The surface our nanobody covers is a patch of strands and loops, partly hydrophobic and partly charged, on a PRC-barrel domain-containing protein from Bacteria division Kazan-3B-28. Every structure and binding outcome here is computed rather than measured.

The target, possibly one domain of that protein: MLKAISEVVGSRLVDLDKSQTIGEVVNWVVNPDDRRLSAVVVRVAGLFGKTMVVTTTDIIEYGPRMVVVKNQLSVVAPEEVAGMPKLLRSKFRLIGGRVETKSGRSLGQIEDIMFETTDSSLQKFYVKPSLLGLATRPDVIIGIDKVVRIEPRRIIVNDETGEPIAPAQTVTARV

The starting nanobody: QVQLQESGGGLVQPGGSLRLSCAASGTSFSIRLLGWYRQAPGKERELVASILFSNSTYYAESVEGRFTISRDNVKNTLYLQMNSLKPEDTAMYYCRDGFTESWGQGTQVTVSS

Predicted structure:
Amino acid sequence: MLKAISEVVGSRLVDLDKSQTIGEVVNWVVNPDDRRLSAVVVRVAGLFGKTMVVTTTDIIEYGPRMVVVKNQLSVVAPEEVAGMPKLLRSKFRLIGGRVETKSGRSLGQIEDIMFETTDSSLQKFYVKPSLLGLATRPDVIIGIDKVVRIEPRRIIVNDETGEPIAPAQTVTARV
Amino acid sequence: QVQLQESGGGLVQPGGSLRLSCAASGTSFSIRLLGWYRQAPGKERELVASILFSNSTYYAESVEGRFTISRDNVKNTLYLQMNSLKPEDTAMYYCRDGFTESWGQGTQVTVSS
Repeated sequence: MLKAISEVVGSRLVDLDKSQTIGEVVNWVVNPDDRRLSAVVVRVAGLFGKTMVVTTTDIIEYGPRMVVVKNQLSVVAPEEVAGMPKLLRSKFRLIGGRVETKSGRSLGQIEDIMFETTDSSLQKFYVKPSLLGLATRPDVIIGIDKVVRIEPRRIIVNDETGEPIAPAQTVTARV
Repeated sequence: QVQLQESGGGLVQPGGSLRLSCAASGTSFSIRLLGWYRQAPGKERELVASILFSNSTYYAESVEGRFTISRDNVKNTLYLQMNSLKPEDTAMYYCRDGFTESWGQGTQVTVSS
């Protein structure tokens, strides 16, 4: 199932074994090399100021405004997950980030990202054109297949990705 | 808020069966995280069974193969079919919606000869 990352941030973190809320999702972690969500960053009561994570492999399900884990053992310090401290130090902040072609042409800013919940893979970028929010410009949908590189504050896309219509995913009669 | 009402508990002999029901008043039962939990005297409350948004089910190891969780989204009702009951299944049983932080009164199940 496709889910928007914006729906995940602010979700309750729910412990299934005890049927209780144990925290809140406050951010997410991407691995730019495999193009997947690696974890969510959570705030847990009593651990104020500490960065804690839940890896996507420990997420049982994404519900409406909730992320379900089996129990509190799924909430770990980043140092307990291989590679997680490095990903966190990269300070990825893709929502609001720039979309640029390889040749440097700007396509706008990332408004939201869709991912596949079964494998955590990034699928689509919803891009708002850079013109001061004028309603005359529709959002652009860019498939992950057009992305050359994911960087902390931008994505780089193929040069032909500047045409007004994102390929395939906006047509109703194809595929 | 959704209000949950458990029913169907009682006294049964070992090897017997019961069907617990949980009626919800309110809306949107179909978009909720649902489960049955139980608490025996002197023990912590524990998960018995859960239905996730995808309709995937989880069962505690102690009840797998004997209990069946199900829901009827039209009737807004959660069920727990309990077969092959054992004395160790004796507990107060609670249904739970993952959105609420409060517990209901529960329904008592007593398995005794």

Numbering runs sequentially along each chain, not by an antibody scheme. Initially, binder L33, Y37, L47 and Y58 gather around target L16, CDR2 meets target E61 through M66, and CDR3 reaches target R12, S19, T21 and M66. Each round mutates the template, the best binder so far.

## Round 1

Q: With L to I at position 33 and L to Q at position 52, is the binder predicted to bind less well?

A: Yes, far less well. In the template, L33 of CDR1 rests on target L16, while L52 of CDR2 grazes target L16, I60 and E61. The variant has no reliable pose, so we cannot trace the loss to either mutation.

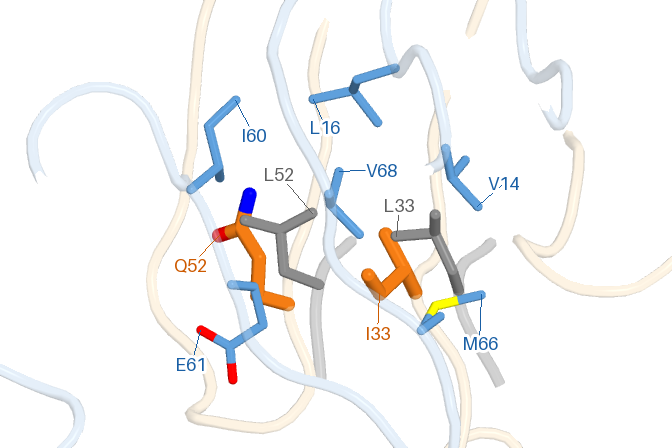
L to I at position 33 and L to Q at position 52 near target L16, I60 and E61, with old side chains gray, new ones orange and target residues blue. These views use one predicted model apiece and draw its polar contacts as dashes; the description keeps to bonds found in a majority of the models.

## Round 2

Q: L to E at position 52 with F to I at position 99 would impair predicted recognition. True?

A: True, severely. Again no dependable pose emerges. A carboxylate near target E61 may be repelled, but CDR3 also gives up the ring that lay against target M66.

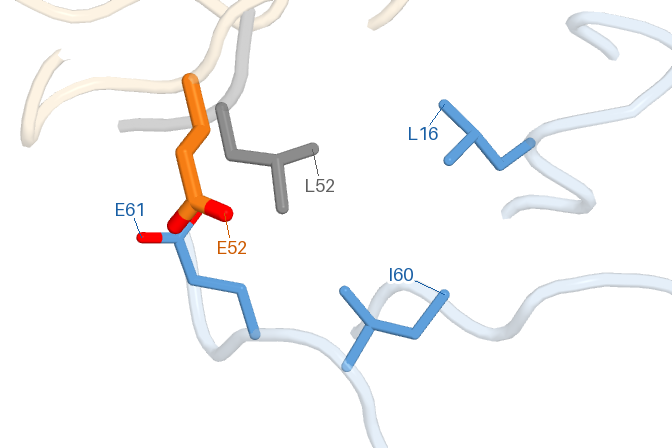
L to E at position 52, laid onto the earlier design's pose, near target L16, I60 and E61.

## Round 3

Q: Is modelled binding preserved, improved or reduced following S to A at position 50 and G to A at position 98?

A: Improved. Binder A50 in CDR2 only brushes target L16, as serine did. In CDR3, A98 keeps the backbone hydrogen bond to target R12 and adds contact with M66. Small nonpolar groups plausibly suit these spots, though either mutation could be responsible. Both enter the template.

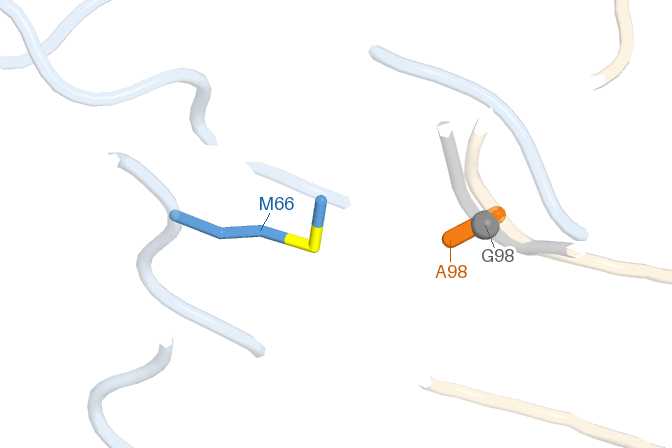
G to A at position 98, beside target M66.

## Round 4

Q: Does Y to H at position 58 weaken predicted binding?

A: No, it stays about level. In CDR2, Y58 leans on target L16 and K70; histidine keeps only L16, which may be enough. The template retains tyrosine.

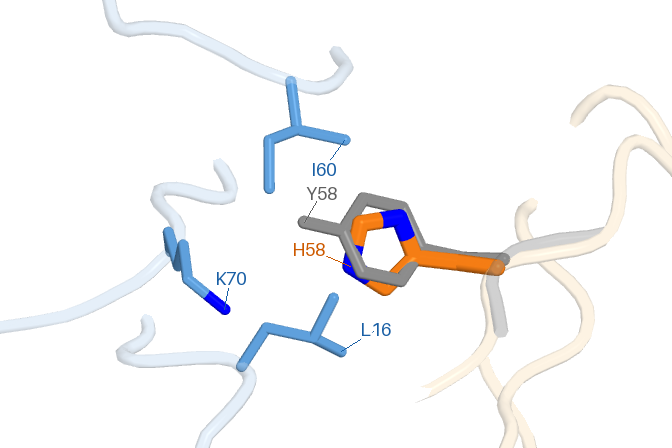
Y to H at position 58, with target L16, I60 and K70.

## Round 5

Q: I to L at position 31 with F to Q at position 99 would impair modelled recognition. True?

A: Not true; it improves. In CDR1, position 31 loses its contact with target P64. Position 99 trades packing on target M66 for a backbone hydrogen bond to R12, against which binder E101 now also rests. A better-seated CDR3 may explain the gain, but neither mutation is tested alone. Both carry forward.

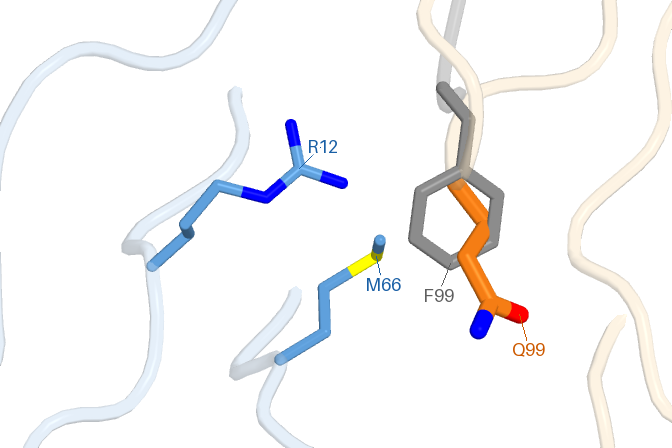
F to Q at position 99, with target R12 and M66.

## Round 6

Q: What happens to predicted binding following L to I at position 52 and F to Y at position 53?

A: It is reduced. Binder I52 adds target I60 to its E61 contact. In CDR2, F53 spreads over target E61, G63, P64 and M66, whereas tyrosine loses G63 and M66. Its hydroxyl may fit poorly here, though the two effects cannot be separated.

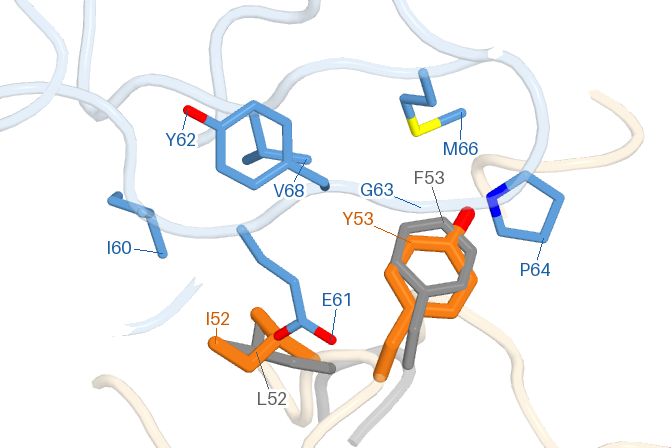
L to I at position 52 and F to Y at position 53, with target I60 through P64 and M66.

## Round 7

Q: With F to R at position 53 and Q to F at position 99, is binding expected to weaken?

A: Yes, greatly. Binder R53 loses target G63 and M66 and forms no salt bridge with E61. F99 reaches target P64 and M66 but surrenders the backbone bond to R12. Binder S54 also loses its backbone bond to target E61, suggesting both loops are disturbed.

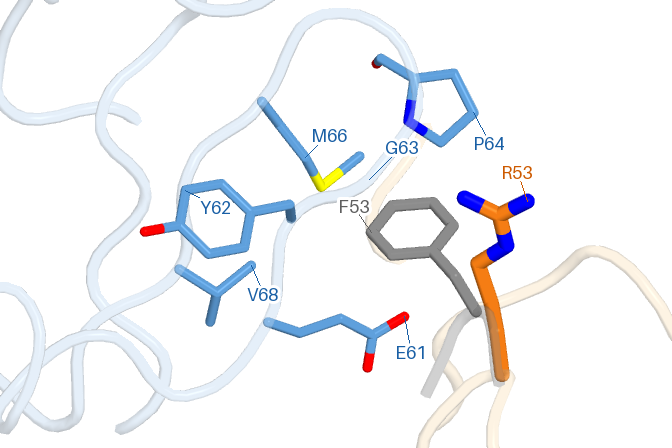
F to R at position 53, with target E61 through P64 and M66.

## Round 8

Q: A to Y at position 50 would impair predicted recognition. True?

A: True, and by a wide margin. Tyrosine presses on target L16, which alanine hardly reaches, while binder Y37 loses target K18. The ring probably crowds this spot, so more contact need not mean a better fit.

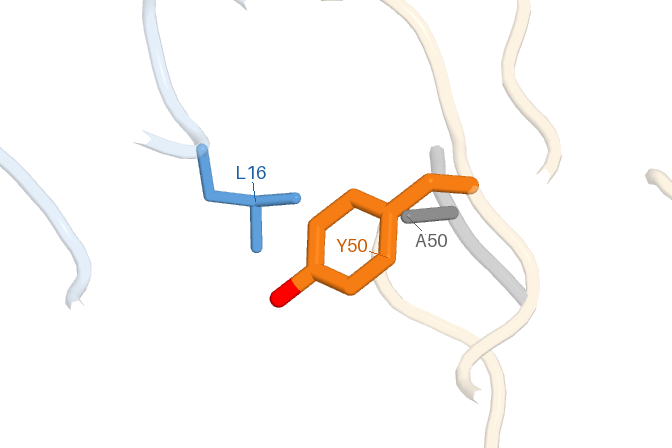
A to Y at position 50, beside target L16.

## Round 9

Q: Is computed binding preserved, improved or reduced following F to L at position 53?

A: Reduced. Leucine keeps the backbone bond to target E61 and still touches G63 and P64, but misses M66. Hydrophobicity alone seems insufficient; the broad ring covers this patch better.

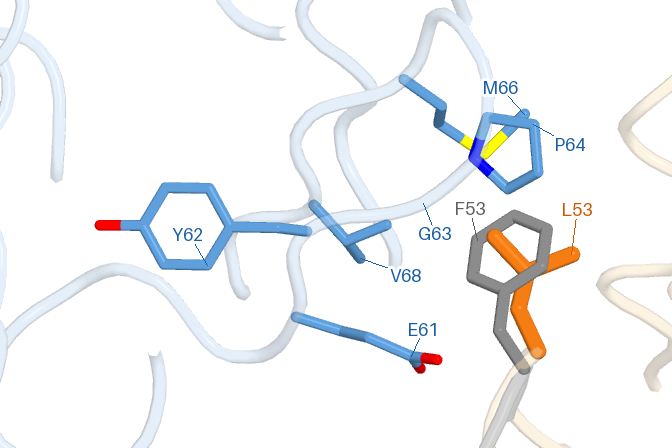
F to L at position 53, with target E61 through P64 and M66.

## Round 10

Q: With A to F at position 50 and Q to W at position 99, does modelled binding fall?

A: Yes, steeply. Binder F50 meets target L16, and W99 keeps the R12 bond while adding P64, R65 and M66. Yet binder L33 comes away from target L16 and V68. Crowding at position 50 would echo round 8, though tryptophan may contribute.

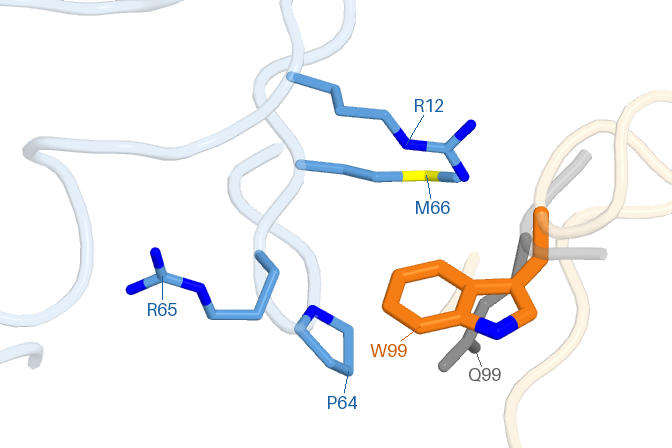
Q to W at position 99, with target R12, P64, R65 and M66.

## Round 11

Q: L to I at position 33 with A to L at position 98 would impair predicted recognition. True?

A: True. Binder L33 spans target L16, M66 and V68; isoleucine touches only E61. L98 keeps the R12 bond and reaches target V14 and L16, while binder F53 slips off G63 and M66. Together, the mutations appear to rearrange the hydrophobic center unfavorably.

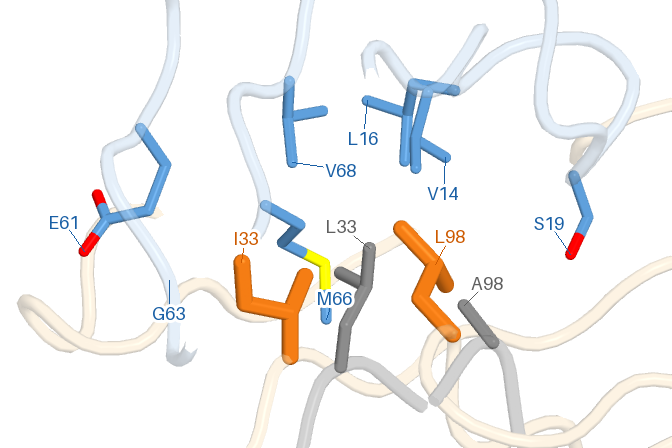
L to I at position 33 and A to L at position 98, with target V14, L16, E61, M66 and V68.

## Round 12

Q: How does predicted binding fare following L to K at position 52?

A: It is reduced. Leucine rests on target E61; lysine lies against both I60 and E61 without forming a salt bridge. It may be partly burying a charge for no return.

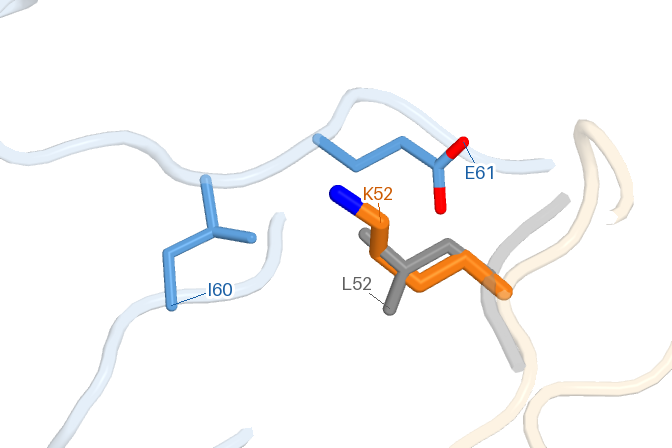
L to K at position 52, beside target I60 and E61.

## Round 13

Q: Is the variant with F to D at position 53 predicted to bind less well?

A: Yes. Aspartate still touches target G63 and P64, but loses M66 and the backbone bond to E61. It also sets a negative charge near that glutamate, so repulsion probably compounds the lost packing.

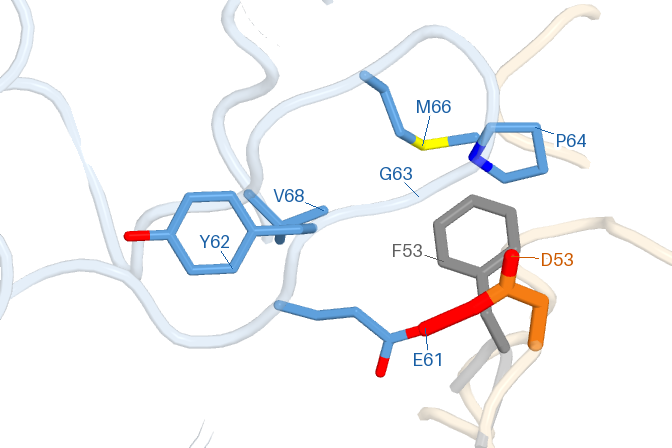
F to D at position 53, with target E61 through P64 and M66.

## Round 14

Q: A to D at position 50 with F to L at position 53 would impair modelled recognition. True?

A: True, drastically, and no trustworthy pose remains. Binder L53 alone cost less in round 9, which suggests that a carboxylate beside the greasy target L16 adds harm.

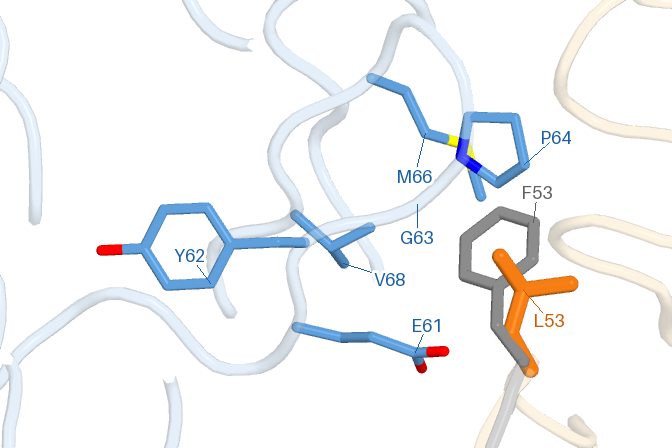
F to L at position 53, with target E61 through P64 and M66.

## Round 15

Q: Is predicted binding preserved, improved or reduced following L to R at position 52 and Y to F at position 58?

A: Sharply reduced. Binder R52 gains a salt bridge with target E61, and F58 swaps a hydrogen bond to K70 for contact with I60. Elsewhere, the framework's contacts with target D17 and K18 vanish, as does Q99's bond to R12. The new ion pair apparently cannot offset these losses.

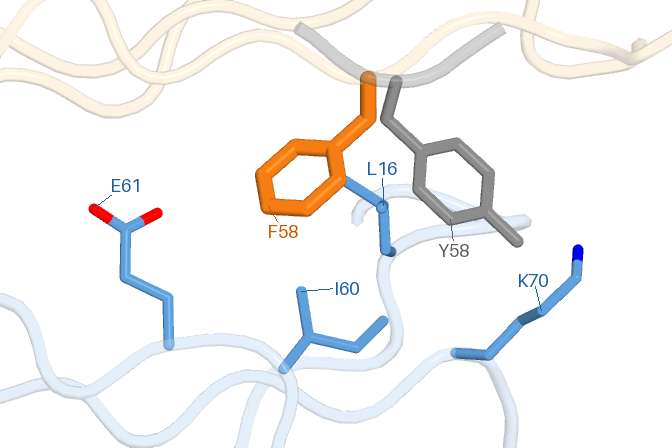
Y to F at position 58, with target L16, I60, E61 and K70.

## Round 16

Q: Does R to F at position 96 lower the expected binding?

A: Yes. In CDR3, R96 hydrogen-bonds to both the backbone and side chain of target S19. Phenylalanine still touches that serine but cannot make those bonds, which likely explains the decline.

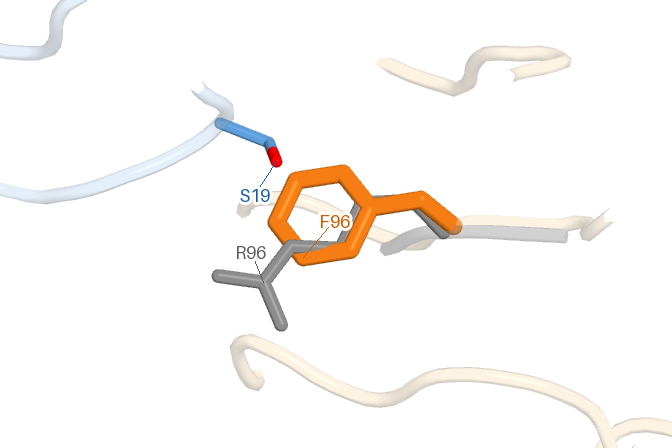
R to F at position 96, beside target S19.

## Round 17

Q: Y to F at position 58, on its own, would impair predicted recognition. True?

A: Not true; it holds roughly steady. The ring stays on target L16 and gains I60, so the lost bond to K70 seems dispensable. This points to arginine as the main problem in round 15. The template keeps tyrosine.

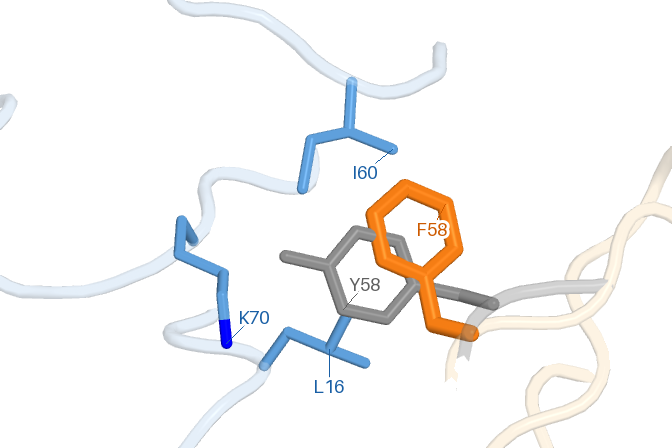
Y to F at position 58, with target L16, I60 and K70.

## Round 18

Q: Is modelled binding preserved, improved or reduced following R to H at position 32?

A: Improved. Neither side chain at this CDR1 position contacts the target consistently, so the effect is presumably indirect. Binder A50 settles onto target L16 and F53 extends to Y62 and V68, while binder W103 leaves target S19. Histidine joins the template.

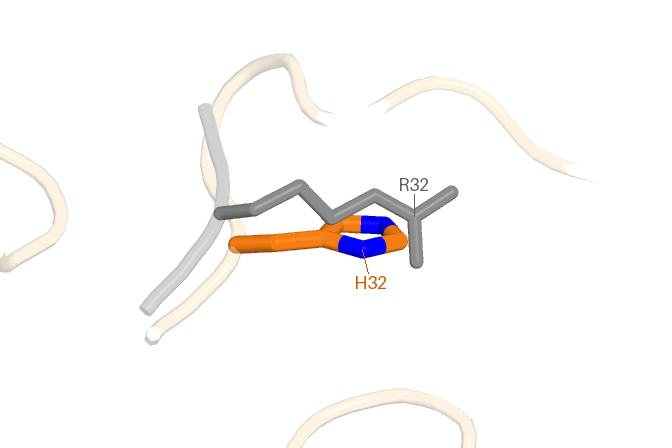
R to H at position 32, with no target residue close enough to be drawn.

## What this target wants

The best design overall carries L31, H32, A50, A98 and Q99. It has a confidently modelled interface and is predicted to bind far better than the starting nanobody.

Its sequence: QVQLQESGGGLVQPGGSLRLSCAASGTSFSLHLLGWYRQAPGKERELVAAILFSNSTYYAESVEGRFTISRDNVKNTLYLQMNSLKPEDTAMYYCRDAQTESWGQGTQVTVSS

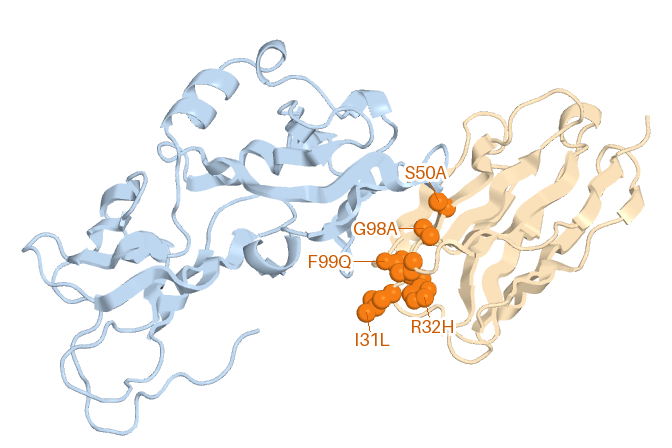
The final complex, with the target pale blue, the binder pale orange and side chains that differ from the start as orange spheres.

The predictions favor a snug hydrophobic center: binder L33 against target L16, M66 and V68, a small alanine at position 50, and F53 across target E61 through P64, M66 and V68. Leucine remains preferred at position 52, while position 58 accepts any of the rings tried. Framework Y37 and L47, never varied, hold the target's L16 loop.

Around that center, they favor polar anchors: binder S54 and S56 bonding to target E61, R96 to S19, and the A98 and Q99 backbones to R12, which also pairs with binder E101. Histidine at position 32 appears to help from outside the interface.

The predictions argue against bulk or charge at position 50, charge at position 52 even with target E61 nearby, and giving up the phenylalanine at 53 or the hydrogen bonds at 96.